Interviewer: The target is a bacterial toxin: MKVFAWSAEKNEKLQRERSISFELVVSQIAAGKILDILEHPDQTRYAGQRLLVVEIDDYAFLVPFIETEQEIFLKTIIPSRKATKKYLKGGK

The starting antibody Fv, its heavy (HC) and light (LC) chains each numbered sequentially, is: VH: EVKLVESGGGLVKPGGSLKLSCAASGFTLGDYLMSWVRQTPEKRLEWVVSISDEGYTHYLDSVKGRFTVSRDNARNILYLQMTSLRSEDTAMYFCARSVAKYRGGLKGMAVWGAGTSVTVSS VL: DVLMTQTPLSLPVSLGDQASISCRSSQTVSIFNSYIGLDWFLQKPGQSPKLLIYKGSNRFSGVPDRFSGSGSGTDFTLKISRVEAEDLGVYYCFQSYHLPYTFGGGTKLEIK

In silico complex, binder last:
């Protein structure tokens, strides 16, 4: 069974600077709040990296990740006005 | 009312080219993930290419560099330009639309055309 | 590439029987039960495929409730509670979690 993983240092920084955490992301995933999974738009720099689109409190966040057979490694958490408009406001 | 109609198939020799069209009606093609899927004579289904609402494309490795998906949003037509055709490209080609607008995670191909036949033979 | 293995290849039934079709993937095609990149299609003779189930268990519009999908990870099942004549044809599973997206080889549902 795969596990979620992340950098503890990155998580602490996200909590300090943005009041958000990978634990919150995982709790929203468990609550069925994955809106989409995308290939990374910059395939030149980030080939093979994907993005989770996760809803948290009626807002969409992009969560870059790398998946192996053993784990889903979460890299960061990025709020996205574009994704919020597209996935939560009907794309109009 | 929602409908997809493919055309442009035919008989072609190996190394040849064809351009398939998929005319969409009842919805705005550019709002959806669109895909080409082919069915071989052995009835195997094979995903070929998808183009997202934002224009990002992903291809089956065996067709990459030979096939190009494109769309004309003003005319509501999806295209598949095929070049350097091989006998293993022989199939019925379907275009398909995703379940919902703007949701690549809903890649369920909900609307299918009837297909257009491509035969690559000497 | 993710190999999708369907069993059985052929499933002879009588009308009114229950039917169960298995699809196994060579790699996980879900994030637990939270995101499932697995769909089911039915292709009737002479027709294009039609979507039955998307994201593991969601019935597409107009699909009768005798169809149900279940499973996660690598093991997925399509069940038909009471087979009707219009259900005959070839069933395909499809994963859209890992590129390239891949179909199963098909299961033919046919009358005994």
């Amino acid at each position: 069974m795969k596990v979620f993983a992340w950098s503890a240092e990155k998580n602490e920084k996200l909590q300090r600077e943005r009041s958000i955490s990978f634990e919150l992301v995982v709790s929203q995933i468990a609550a069925g709040k994955i809106l989409d999974i995308l290939e990374h738009p910059d395939q030149t720099r980030y080939a093979g990296q994907r993005l989770l689109v996760v809803e948290i409190d009626d807002y969409a966040f992009l969560v870059p990740f790398i998946e192996t057979e053993q784990e889903i490694f979460l890299k960061t958490i990025i709020p996205s006005r574009k994704a919020t408009k597209k996935y939560l406001k009907g794309g109009k | 009312e929602v409908k997809l109609v493919e055309s442009g198939g035919g008989l072609v020799k190996p190394g040849g080219s064809l351009k398939l069209s998929c005319a969409a009606s009842g919805f705005t093609l550019g709002d959806y993930l669109m895909s080409w899927v082919r069915q071989t004579p052995e009835k195997r289904l094979e995903w070929v290419v998808s183009i997202s609402d934002e224009g990002y494309t992903h291809y089956l490795d065996s067709v990459k560099g030979r096939f190009t998906v494109s769309r004309d949003n003003a005319r509501n037509i999806l295209y598949l330009q095929m070049t350097s055709l091989r006998s293993e490209d022989t199939a019925m080609y379907f275009c398909a639309r995703s379940v919902a607008k703007y949701r690549g995670g809903l890649k369920g191909m909900a609307v299918w055309g009837a297909g257009t036949s491509v035969t690559v033979s000497s | 590439d993710v190999l999708m293995t369907q069993t059985p290849l052929s499933l002879p039934v009588s009308l009114g029987d229950q039917a169960s079709i298995s699809c196994r993937s060579s790699q996980t095609v879900s994030i637990f039960n939270s995101y499932i990149g697995l769909d089911w299609f039915l292709q009737k003779p002479g027709q294009s495929p039609k979507l039955l189930i998307y994201k593991g268990s969601n019935r597409f519009s107009g699909v009768p409730d005798r169809f149900s999908g279940s499973g996660s990870g690598t093991d997925f099942t399509l069940k038909i509670s009471r087979v009707e004549a219009e259900d005959l044809g070839v069933y395909y599973c499809f994963q859209s979690y890992h590129l390239p997206y891949t179909f199963g080889g098909g299961t033919k549902l046919e009358i005994k």

All structures and binding effects here are computed, not measured.

What is the expected effect of LC F32->G?

Designer: Likely improved binding, so it becomes the template. LC F32 lay against target M1 and F4, while glycine only grazes M1. LC Y97 gains target R50, and LC I31 loses target I34. Removing the ring may let the loop settle better.

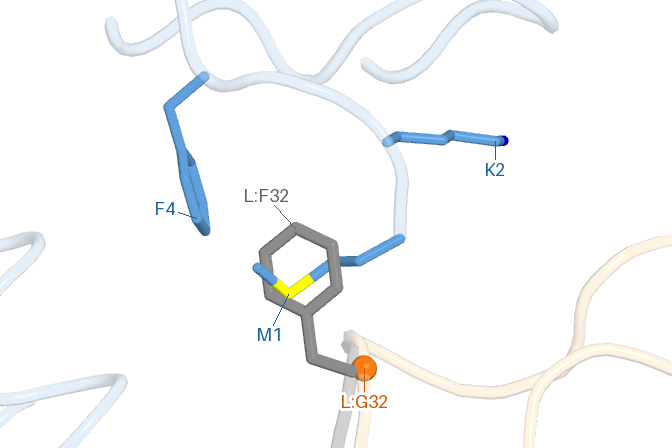
LC F32->G near target M1, K2 and F4, with the old side chain gray, the new orange and the target blue. Here and below, any dashes link polar atoms that lie close in one sampled model; the description keeps to bonds found in a majority of the models.

Interviewer: Would it bind better or worse after HC D53->N?

Designer: Far worse, by prediction. The aspartate forms a salt bridge with target K86, which asparagine hardly reaches. Their shapes are similar, so charge probably matters.

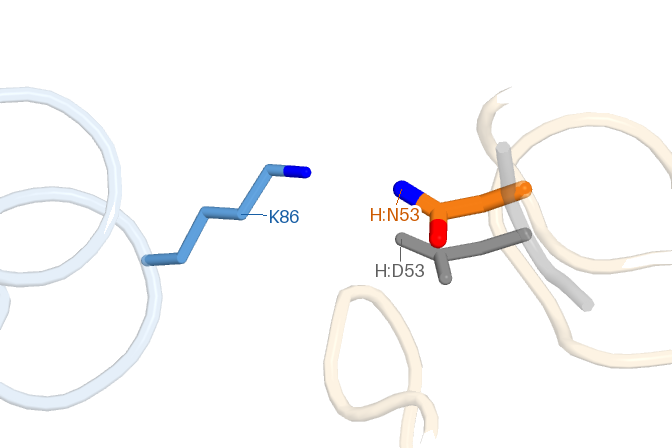
HC D53->N beside target K86.

Interviewer: Is LC Y35->P bad news?

Designer: Yes, the predicted loss is large. Tyrosine covers target I34 and I37, while proline makes no lasting contact. LC S34 also loses its hydrogen bond to the target's I29 backbone, suggesting a distorted loop.

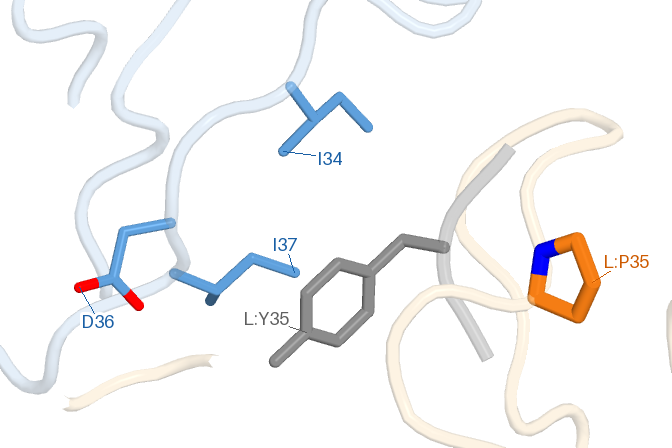
LC Y35->P with target I34, D36 and I37.

Interviewer: What should we expect from HC K101->Y?

Designer: Likely stronger binding, and this is the new template. Lysine had no stable partner, whereas tyrosine rests against target K86 and Y87. A neutral ring plausibly suits this positively charged helix. HC Y102 shifts onto target L88 and K89, and HC R103 pairs with target E55.

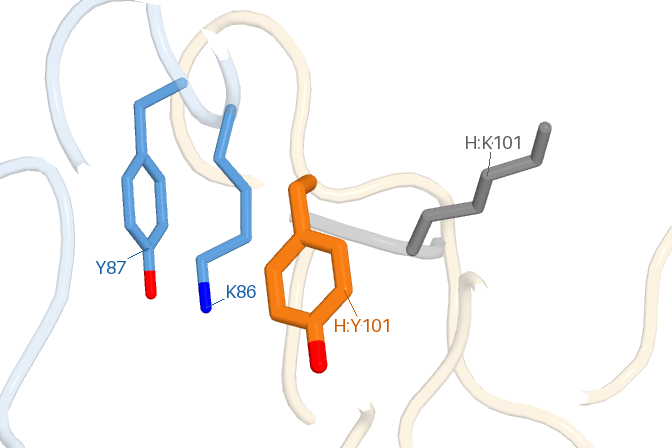
HC K101->Y beside target K86 and Y87.

Interviewer: Better or worse with HC Y101->P and LC G32->Y together?

Designer: Much worse, the prediction says. Proline gives up target K86 and Y87, while the new LC tyrosine meets target M1. Both undo features that helped, so I can't divide the blame.

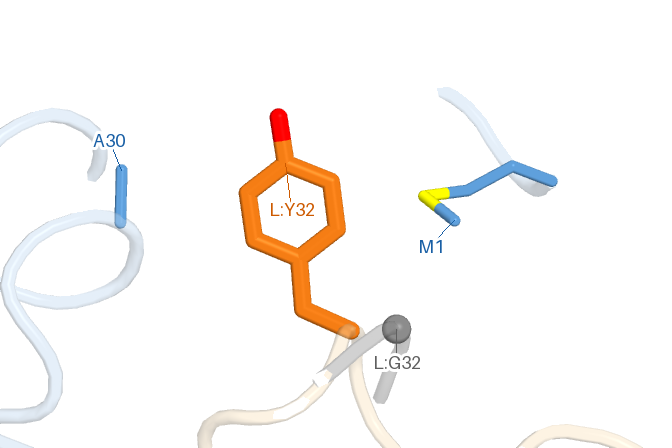
LC G32->Y near target M1 and A30.

Interviewer: Does HC E54->D hurt?

Designer: No, predicted binding is about the same, and the template stays. The shorter acid still bridges to target K82 and K86, whose flexible side chains can presumably adjust.

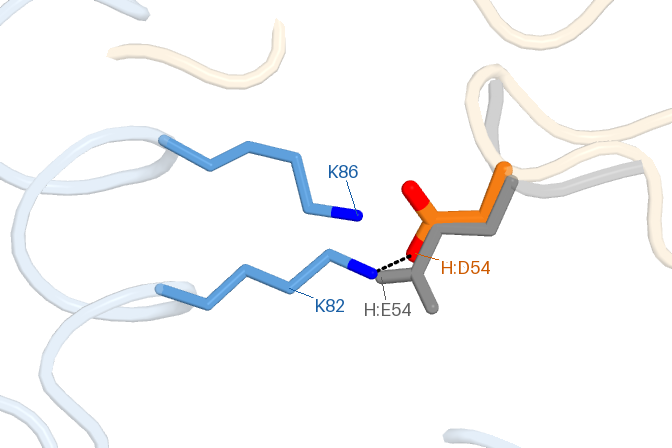
HC E54->D with target K82 and K86.

Interviewer: What is the outlook for HC G30->S with HC L106->G?

Designer: Likely improved, and both join the template. Neither position holds a steady contact with the toxin before or after, so contacts don't explain the gain, and neither mutation can claim it alone.

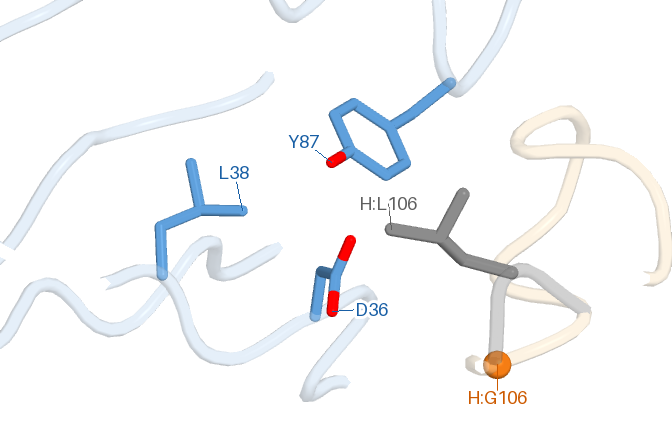
HC L106->G with target D36, L38 and Y87.

Interviewer: Would HC Y101->F bind better or worse?

Designer: Neither, it should be similar, so tyrosine stays. Phenylalanine keeps target K86 and Y87, though HC E54 loses its bridge to that lysine. The hydroxyl seems dispensable.

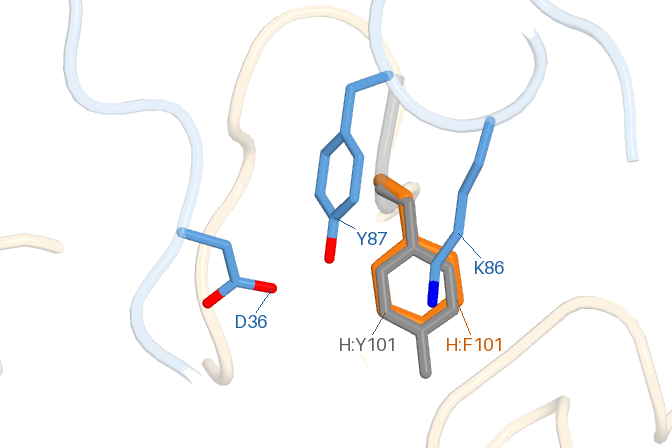
HC Y101->F near target D36, K86 and Y87.

Interviewer: Is LC I31->W a setback?

Designer: Yes, binding is predicted to weaken. Isoleucine touches target I37 and I72. Tryptophan drops I37 but spreads across F4, I29, I34, L52, F65 and I72. Meanwhile LC Y97 loses target E67, hydrogen bond included. The added bulk may displace a more valuable interaction.

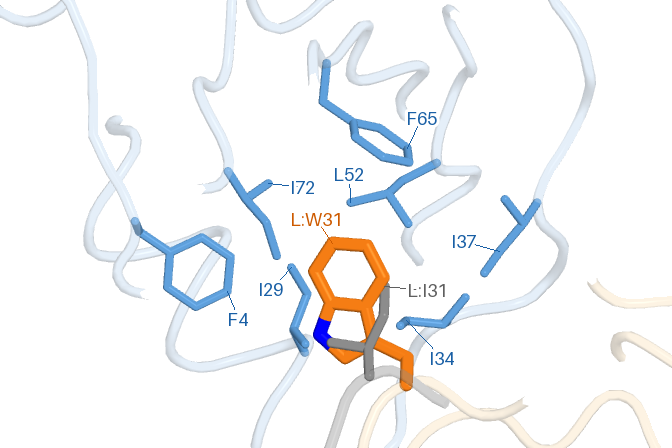
LC I31->W among target F4, I29, I34, I37, L52, F65 and I72.

Interviewer: What is forecast for LC Y35->R?

Designer: Likely severely impaired binding. In this template the tyrosine lies on target I34, D36 and I37. Arginine holds none of them, even the acidic D36, and LC S34 loses its hydrogen bond to target I29. A flexible, charged chain seems a poor cover for the isoleucines.

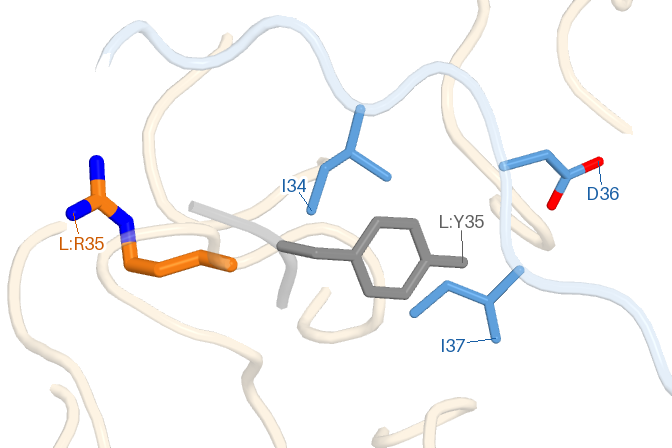
LC Y35->R with target I34, D36 and I37.

Interviewer: Better or worse with HC Y56->N plus HC Y101->R?

Designer: Far worse, as modelled. Asparagine lets go of target P41, and arginine trades target K86 and Y87 for a glancing touch on G90. HC Y102 also slips off target L88 and K89. This variant alone can't separate the two mutations.

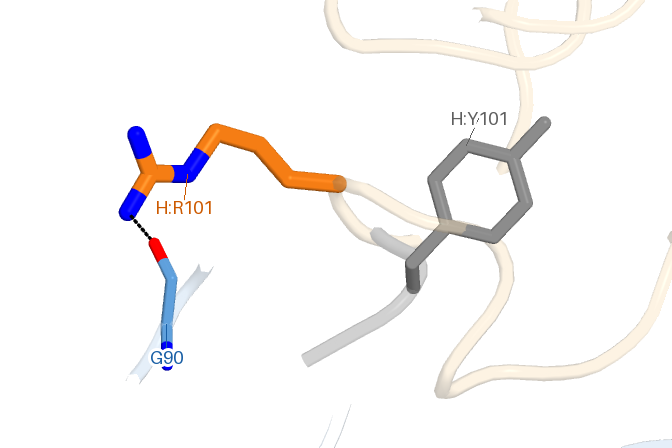
HC Y101->R near target G90, with the old binder laid onto the new pose.

Interviewer: Are HC Y102->I and LC Y97->L together bad news?

Designer: Yes, predicted binding falls. Isoleucine preserves the contacts with target L88, K89 and G90. Leucine keeps target I37 and the backbone hydrogen bond to R50, but cannot hydrogen bond to E67. That makes the LC mutation my suspect, though it isn't isolated.

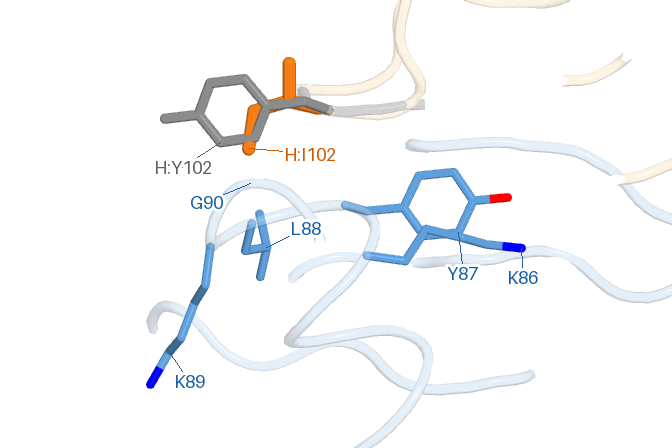
HC Y102->I along target K86 to G90.

Interviewer: What do you expect of LC Y35->E with LC Y97->S?

Designer: Likely a large loss. Glutamate still reaches target I34 and I37, but brings negative charge near D36. Serine retains only the backbone hydrogen bond to target R50, losing I37 and E67. Either could be responsible.

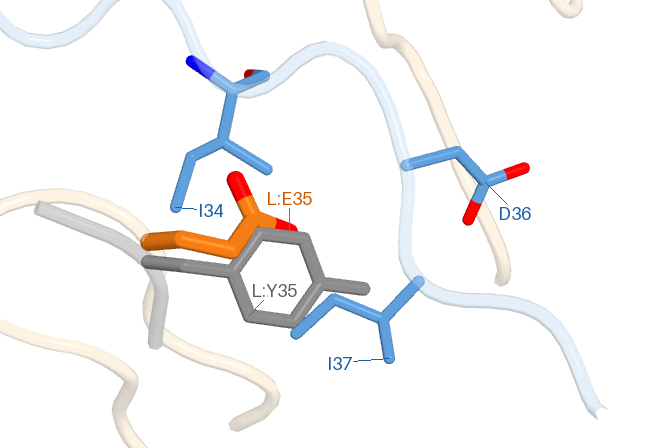
LC Y35->E with target I34, D36 and I37.

Interviewer: Would HC Y56->M strengthen or weaken binding?

Designer: Neither, it should be comparable. Methionine leans on target P41 as tyrosine does, so a ring appears unnecessary. The template is unchanged.

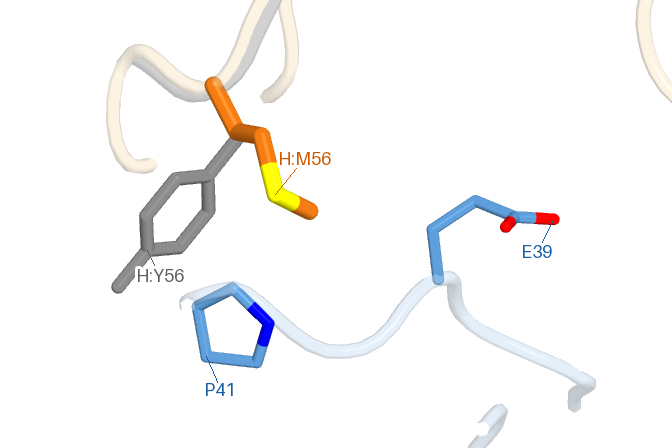
HC Y56->M near target E39 and P41.

Interviewer: Does HC Y56->N alone do harm?

Designer: No, the prediction is about level, so the template stands. Contact with target P41 disappears, apparently at little cost. That points to HC Y101->R as the main problem in the earlier pair.

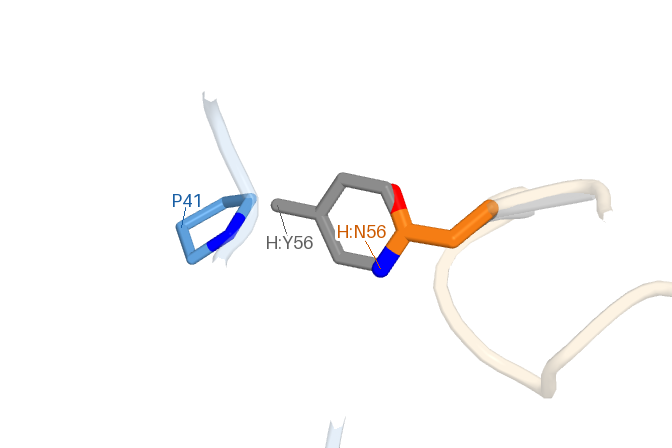
HC Y56->N beside target P41.

Interviewer: What is the expected result of HC Y101->K with LC G32->F?

Designer: Likely much weaker binding. Both restore starting residues. Phenylalanine reaches target M1, K2 and F4, but lysine abandons target K86 and Y87. The regained LC contacts evidently don't rescue the pair.

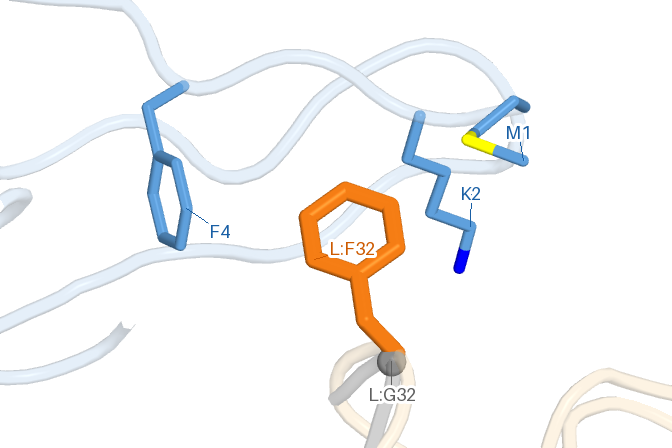
LC G32->F with target M1, K2 and F4.

Interviewer: Better or worse with only HC Y101->K?

Designer: Far worse, by prediction, so this mutation suffices for a large loss. Target K86 and Y87 lose the ring, HC D53 fits less closely against K86, and HC Y102 leaves target L88 and K89. The ring probably helps seat its neighbors too.

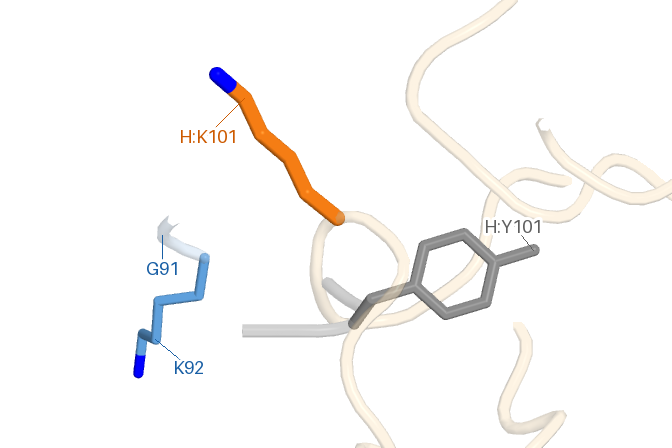
HC Y101->K near target G91 and K92, with the old binder laid onto the new pose.

Interviewer: Is LC Y35->H bad news?

Designer: Neither good nor bad, as predicted, so tyrosine remains. Histidine loses target D36 but still covers I34 and I37. Given proline and arginine, a flat aromatic ring seems to be what counts.

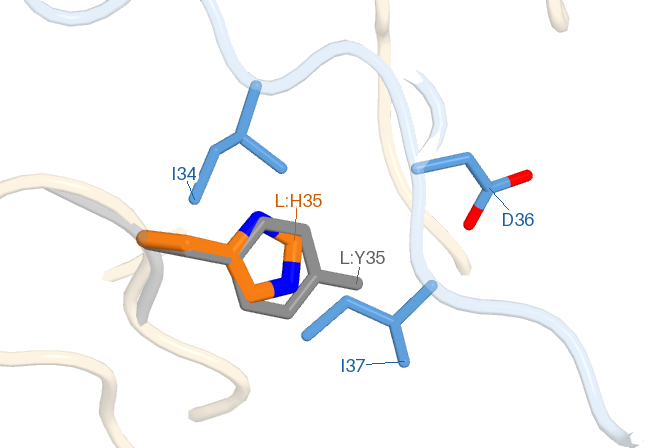
LC Y35->H with target I34, D36 and I37.

Interviewer: Which design is best overall?

Designer: The template carrying LC F32->G, HC K101->Y, HC G30->S and HC L106->G. It has a confidently modelled interface and is predicted to bind far better than the start: VH: EVKLVESGGGLVKPGGSLKLSCAASGFTLSDYLMSWVRQTPEKRLEWVVSISDEGYTHYLDSVKGRFTVSRDNARNILYLQMTSLRSEDTAMYFCARSVAYYRGGGKGMAVWGAGTSVTVSS VL: DVLMTQTPLSLPVSLGDQASISCRSSQTVSIGNSYIGLDWFLQKPGQSPKLLIYKGSNRFSGVPDRFSGSGSGTDFTLKISRVEAEDLGVYYCFQSYHLPYTFGGGTKLEIK

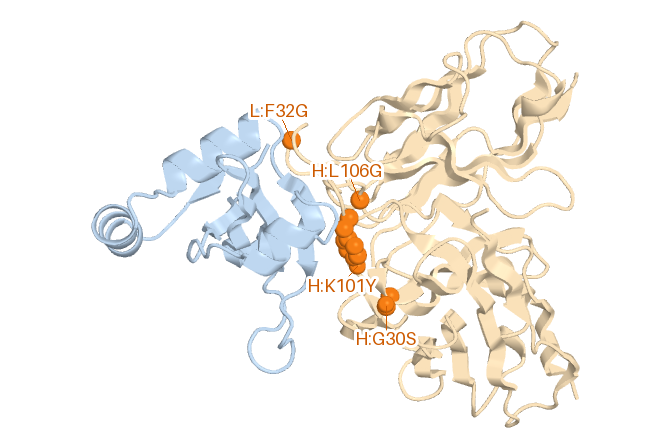
The final complex, with the target pale blue, the binder pale orange and side chains that differ from the start as orange spheres.

Interviewer: What does this target want from a binder?

Designer: At the toxin's K82 to Y87 helix, the predictions favor aspartate at HC 53, either acid at HC 54, and tyrosine or phenylalanine at HC 101. Over target I34 and I37, they favor tyrosine or histidine at LC 35, with isoleucine at LC 31 and glycine at LC 32 nearby. Tyrosine at LC 97 looks worth keeping for target E67, though it never changes alone. HC K107 also forms a salt bridge with target D36 in the final model, but is untested. HC 56 is tolerant, and HC S30 and G106 are favored as a pair.

The predictions argue against neutralizing HC 53, positive charge at HC 101, proline or arginine at LC 35, and extra bulk at LC 31 or 32, where more contacts do not bring better predicted binding.